User: The target is a YbaB/EbfC family DNA-binding protein from Weeksellaceae, possibly just one domain of it: MLKNISTEKTILLRQKQEEIKRKLDQEFIIYNSGHISIRLSLLGNIIEISNPGSKGLIDIITIINEATTEARQLFDVKQAEMLQKELVNLI
The starting design is a 92-residue minibinder: MKEKEIEVSGRAKRKKRNEKIKKNILTMLKLLMSLLKQVMEENPDKKEELEAAFKDVEKRVKEVEKAPPEDYPRMFSQLTDFIFDILEKFGS

The predicted pose of the binder on its target:
């Protein structure tokens, strides 16, 4: 049986949304391309680039843009999955 | 503080991630349609507003179904704002 949304449930869902964002803000990935490894947050903040001398500057910039694109996509997937789960629980 | 590290293997997984986002968006829109129907039954004095919101959700379903994959992250971001606007406007 579906129940009506209450103000309390809406507040809880907003709290879960913020909790999800905080958890995802603390996640990092390692993006590998050839000999280059880039550690970055899901928000795209670059933490470390290993072996940068193996490539020219234009190639490094390209790999960075690829890494941040992958990080953002992973953020979006995880956020959508986690929020959908919370919405199902609410309804 | 511990970091959660995930190794990303390449662009081939991007297509699968896009399909996951699309599926999640459509599932959330479907759930919202069910909620609006229930709220309409319990609040006949707000029927016109709720029918307008329901039609807005139907329009978004069609937009997601025909949208290119590069639009899905933006559409998800807009959907979350839309969901909370509806919940706050029509929640009791």
Where do they meet?

Advisor: Binder helices 1 and 3 lie against a mostly helical target surface, including I5, L13, R14, Q17 and the stretch from E70 to L87. The binder's N-terminal loop also pairs with the target backbone around F28 and I30. Every structure and outcome here is computed, and none reflects a measured affinity.

User: In the first round, is the K4→E/L87→A variant predicted to bind the target more strongly?

Advisor: No, it appears to bind more weakly, and no reliable pose emerges. In the parent sequence, the best design so far, binder K4 forms a backbone hydrogen bond with target F28, and binder L87 in helix 3 rests on target I5. Alanine may be too short for that contact, but the two effects can't be separated.

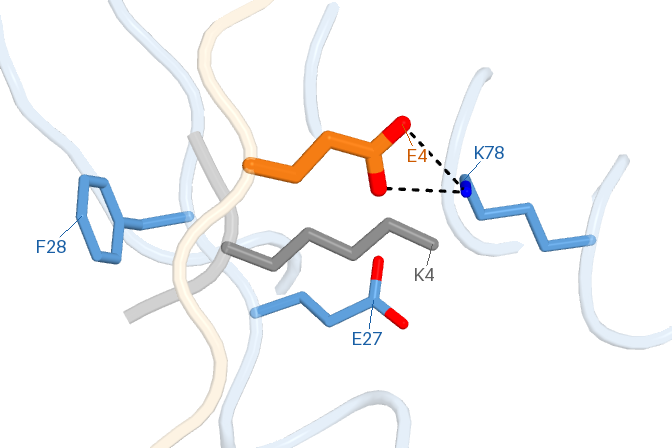
K4→E near target E27, F28 and K78, with the old side chain gray, the new one orange and target residues blue. These views use one predicted model apiece and draw its polar contacts as dashes; the text goes by what most predictions agree on, which may be fewer bonds.

User: Does E3→Q/R11→K/L87→V sacrifice binding strength?

Advisor: Yes, predicted strength drops, again without a dependable pose. Binder E3 only grazes target F28, and binder R11 has no lasting contact. That casts suspicion on valine, which is shorter than leucine and less suited to a helix.

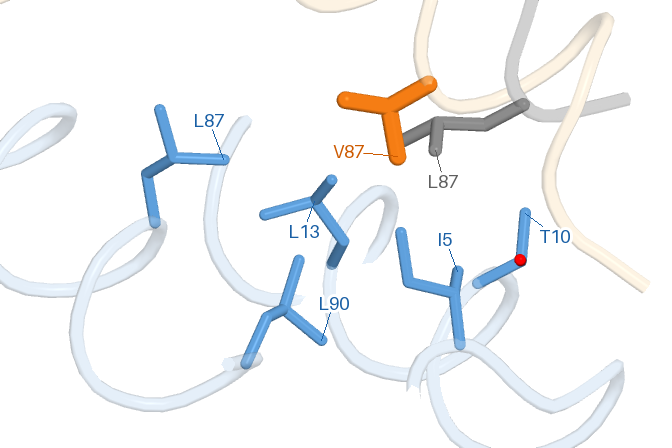
L87→V among target I5, T10, L13, L87 and L90.

User: Is R11→K/L87→Y a neutral change as far as binding goes?

Advisor: No, it's predicted to be detrimental, and the binder's placement is uncertain. Tyrosine would bring a polar hydroxyl toward hydrophobic target I5, which may be unwelcome, though R11→K could contribute.

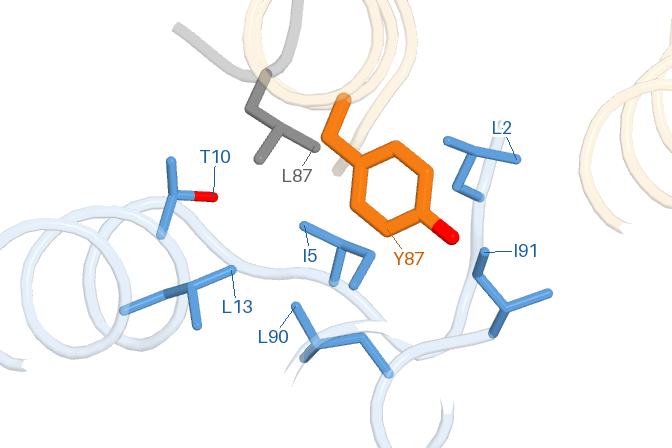
L87→Y near target I5, L13, L90 and I91.

User: Does K4→R/I6→E/Q38→W undermine what the parent sequence already does well?

Advisor: Yes, in the prediction it does. Binder K4 and I6 pair with the target backbone at F28 and I30, while binder Q38 brushes target L2 and N4. With no trustworthy pose for the variant, the cause stays unclear.

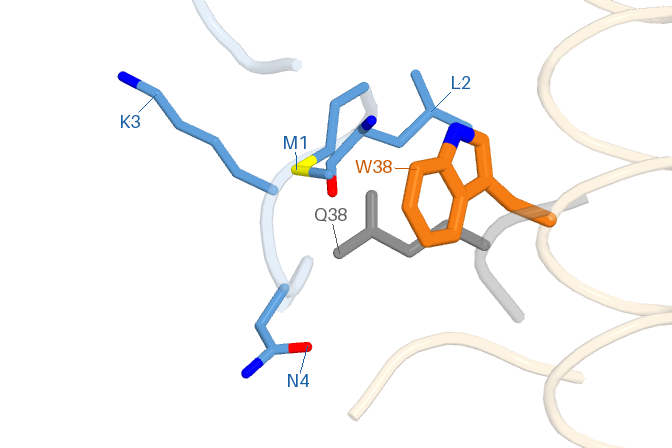
Q38→W beside target M1, L2, K3 and N4.

User: Does the R11→Q/R14→I variant show enhanced affinity over the parent sequence?

Advisor: No, predicted affinity is diminished. Binder R14 in helix 1 forms a salt bridge with target E70 and leans on Q73. Isoleucine, short and uncharged, does neither, and binder N18 also loses its hydrogen bond to target Q73. Position 11 stays out of contact, so the loss at 14 is the likelier cause.

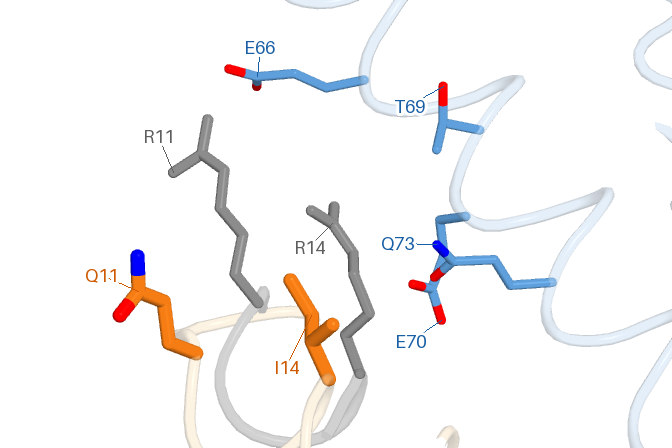
R14→I and R11→Q, with target E66, T69, E70 and Q73.

User: Is the K20→L/I21→L variant predicted to bind more strongly?

Advisor: Yes, it appears to bind far more strongly. In helix 1, binder L20 gives up lysine's salt bridge to target E81 but stays against V77. Binder L21 keeps the contact with target D76 and now reaches V77 too. Leucines favor helices and plausibly cover that hydrophobic valine well, outweighing some hydrogen bonds lost at binder S92. Both substitutions enter the parent sequence.

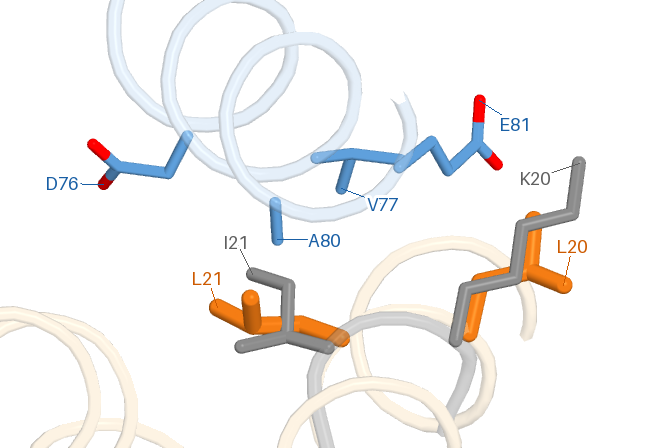
I21→L and K20→L facing target D76, V77, A80 and E81.

User: Does M28→N/E42→Q sacrifice binding strength?

Advisor: Yes, a great deal of predicted strength is lost. Binder M28 lies against target L83 and Q84. Asparagine keeps those contacts and adds others, including hydrogen bonds to the target backbone at A80 and Q84, but burying a polar amide here may be costly. Meanwhile, binder position 42 trades hydrogen bonds to the backbone of target M1 and L2 for simple contact with L2, which could also hurt.

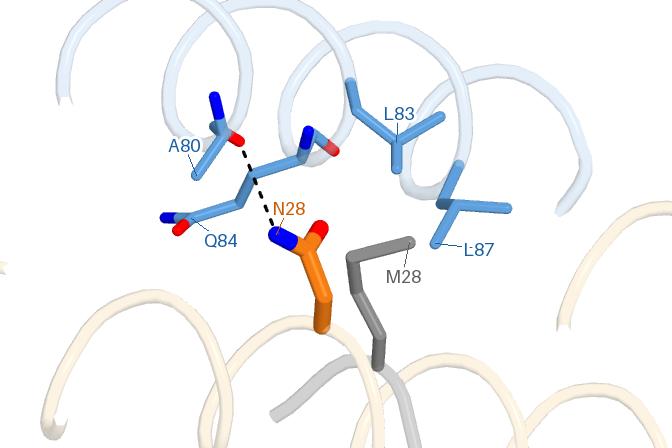
M28→N against target A80, L83, Q84 and L87.

User: Is E5→N/F84→M a neutral change?

Advisor: No, it's computed to be detrimental. Binder position 5 touches target I30 either way. Binder F84 in helix 3 spans target T10, L13, R14 and Q17, and methionine loses T10. A broad, rigid ring probably covers this patch better than a flexible chain.

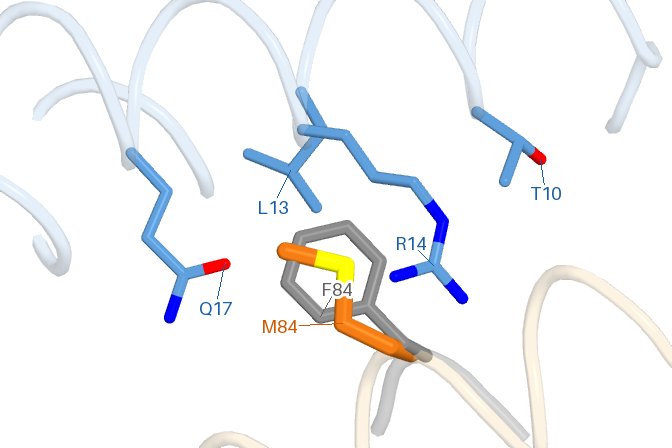
F84→M beside target T10, L13, R14 and Q17.

User: Does F76→W/F84→T undermine what the parent sequence does well?

Advisor: Yes, it severely undermines predicted binding. Binder F76 in helix 3 sits on target Q79, A80 and L83. Tryptophan gains D76 and a hydrogen bond to Q79 but leaves hydrophobic L83. Binder T84 only skims target Q17, and the salt bridge from binder E88 to target R14 disappears. New hydrogen bonds don't appear to compensate for disturbing both phenylalanine sites.

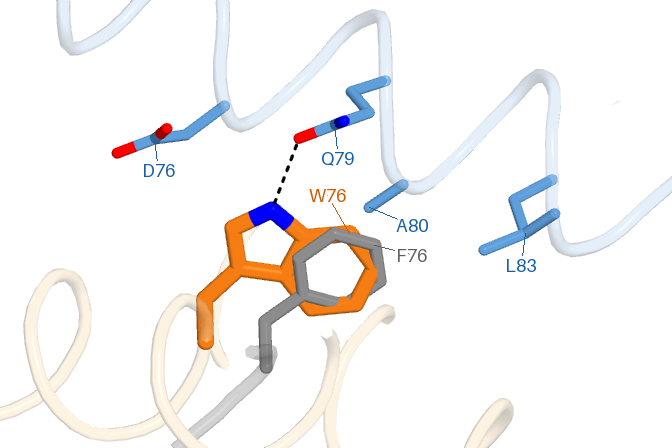
F76→W near target D76, Q79, A80 and L83.

User: Does the K2→N/I6→G/N18→E variant show enhanced affinity?

Advisor: Yes, predicted affinity is enhanced, though the contacts don't readily explain why. Binder position 2 remains unengaged, G6 gives up contacts with target I29 and I30, and E18 loses asparagine's hydrogen bond to target Q73. Elsewhere, binder E3 gains a salt bridge to target K55, and binder R14 settles against target Q73 again. All three substitutions carry forward.

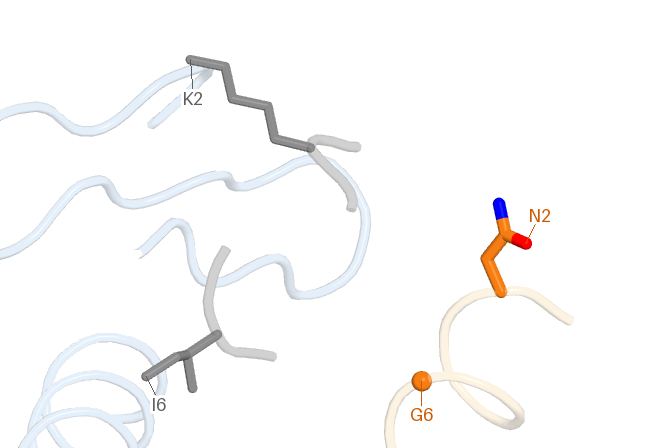
I6→G and K2→N, with the old binder laid onto the new pose and no target residue close enough to draw.

User: Is the K4→A/F84→M variant predicted to bind more strongly?

Advisor: No, it appears to bind more weakly. Binder position 4 is now out of contact with either side chain. Methionine at 84 again loses target T10 while keeping L13 and R14, and binder L87 slips off target L90. This repeat with a different partner substitution strengthens the case for phenylalanine at 84.

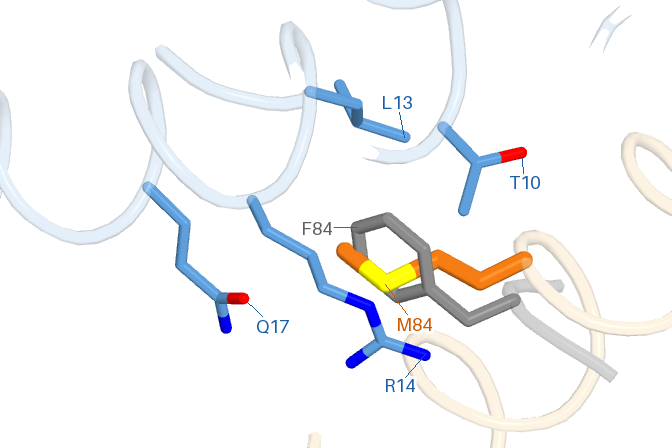
F84→M with target T10, L13, R14 and Q17.

User: Does L32→M/Q38→H sacrifice binding strength?

Advisor: No, predicted strength is preserved. Binder position 32 has no stable target contact before or after, and histidine at 38 drops only faint contacts with target N4 and I91. The bridge from binder E3 to target K55 vanishes without evident cost. The parent sequence stays as it is.

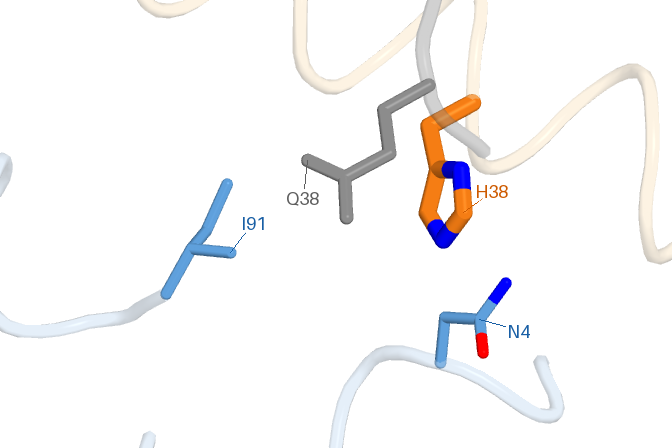
Q38→H near target N4 and I91.

User: Is E5→N/P73→H a neutral change?

Advisor: No, it's expected to be detrimental. Binder position 5 is off the target in both versions. In helix 3, binder P73 scarcely meets target D76, whereas histidine hydrogen-bonds to it and touches R72. However, binder F76 loses target L83, so the larger residue may shift the helix away from a more useful hydrophobic contact.

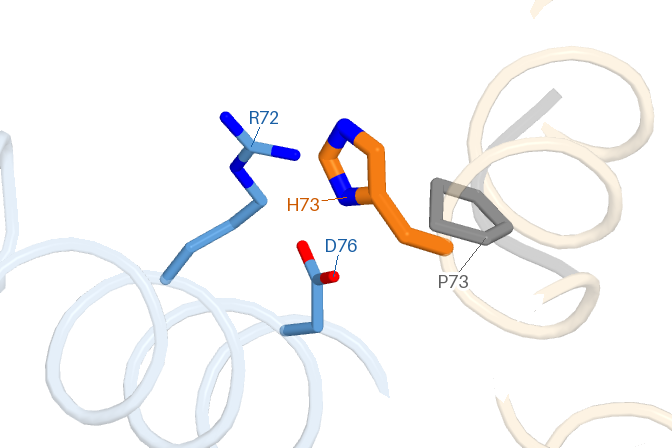
P73→H beside target R72 and D76.

User: Does E5→N/L35→V/G91→A undermine what the parent sequence does well?

Advisor: Yes, predicted binding suffers. Binder N5 makes no steady contact, and V35 keeps leucine's contacts with target I5 and I91. Binder A91, in the C-terminal loop, presses on target I5 and S6, where glycine only brushes I5. Binder L87 also loses target L90, so the added methyl may crowd this corner.

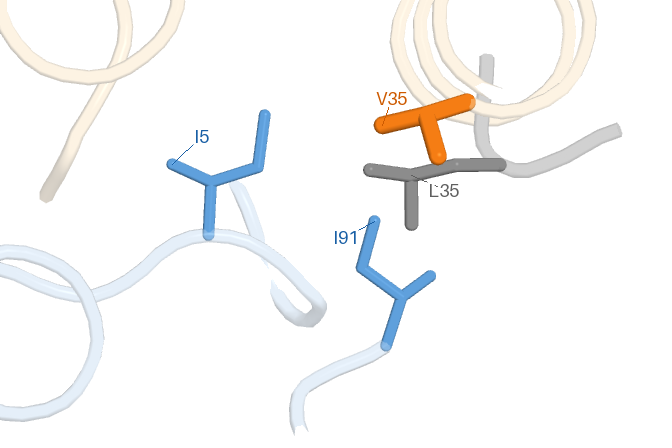
L35→V near target I5 and I91.

User: Does the E3→S/E5→N variant show enhanced affinity?

Advisor: No, it's predicted to be comparable, so neither substitution is kept. Serine removes binder E3's bridge to target K55, and position 5 remains free. This suggests the loop's charges matter little, and that E5→N's partner substitutions account for the previous two rounds.

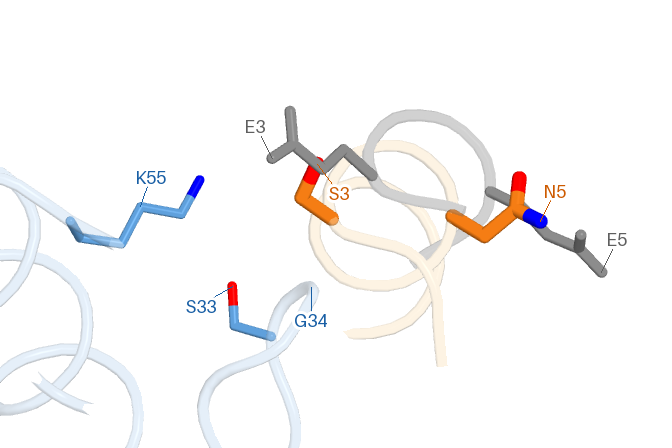
E3→S and E5→N, with target S33, G34 and K55.

User: Is the F76→I/F90→A variant predicted to bind more strongly?

Advisor: No, it appears to bind far more weakly. Binder F76 covers target Q79, A80 and L83, while isoleucine merely grazes D76 and A80. Binder R17 and N24 also lose target L74 and E81, respectively. The missing ring at 76 is a likely cause, although binder F90, which has no steady target contact, might support the binder's own fold.

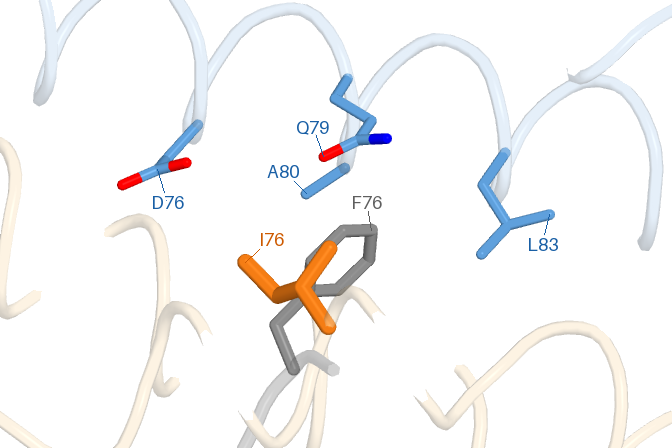
F76→I near target D76, Q79, A80 and L83.

User: Does N24→I/L87→F sacrifice binding strength?

Advisor: No, predicted strength improves. Binder I24 keeps asparagine's contacts with target A80 and E81 and adds Q84. Binder F87 retains target I5 and L90 and extends to target L13 and L87. A larger, wholly nonpolar ring plausibly fills this hydrophobic cluster in a way that alanine, valine and tyrosine can't, though I24 may share the credit. Both join the parent sequence, despite a few contacts lost elsewhere.

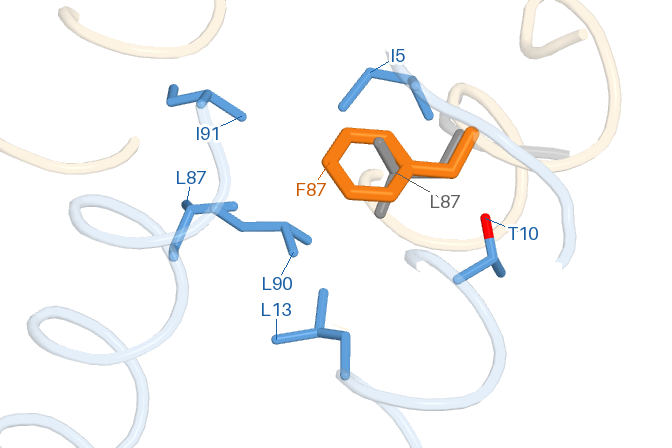
L87→F among target I5, L13, L87 and L90.

User: Is L35→V/S77→Q a neutral change?

Advisor: Yes, it's predicted to be neutral, and the parent sequence stands. Binder position 35 swaps one hydrophobic partner, target L2, for another, I91, while position 77 stays out of contact. Tolerance of valine here points toward G91→A in the earlier combination, although the parent sequence has since changed.

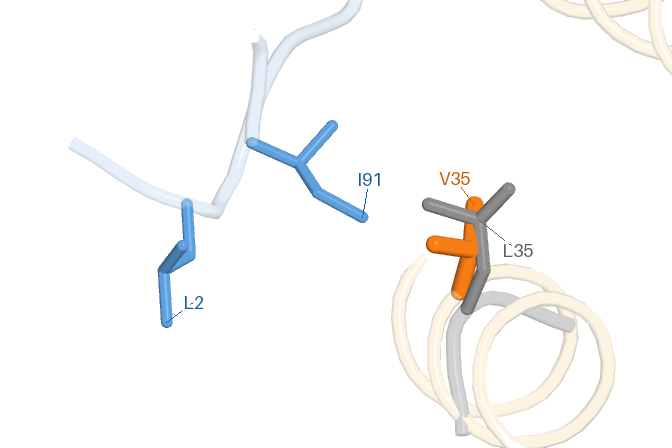
L35→V near target L2 and I91.

User: Which design comes out best overall?

Advisor: The one carrying K2→N/I6→G/N18→E/K20→L/I21→L/N24→I/L87→F, which has a confidently modelled interface and is predicted to bind far better than the start: MNEKEGEVSGRAKRKKREELLKKIILTMLKLLMSLLKQVMEENPDKKEELEAAFKDVEKRVKEVEKAPPEDYPRMFSQLTDFIFDIFEKFGS

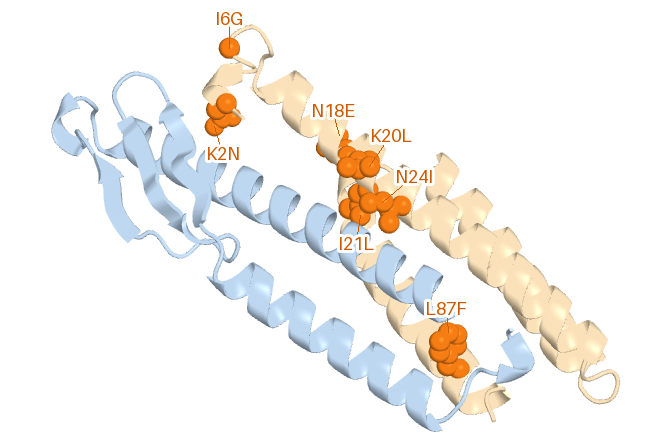
The final complex, with the target pale blue, the binder pale orange and side chains that differ from the start as orange spheres.

User: What does this target want from a binder?

Advisor: The predictions favor hydrophobic coverage from two helices. Binder helix 3 does best with phenylalanine at 76 over target Q79, A80 and L83, at 84 over target L13, R14 and Q17, and at 87 among target I5, L13, L87 and L90. Binder helix 1 favors leucines at 20 and 21 near target V77, isoleucine at 24 over target A80, and methionine at 28 against target Q84. Charged residues remain at the edges, with binder R14 and R17 near target Q73 and binder E88 pairing with target R14. The N-terminal loop's contacts appear dispensable.

The predictions discourage shrinking those phenylalanines, adding polar groups at binder positions 28, 76 or 87, replacing binder R14 with isoleucine, and enlarging binder P73 or G91. Because substitutions come in groups, each preference is an inference, but extra hydrogen bonds repeatedly fail to rescue variants that disturb the hydrophobic contacts.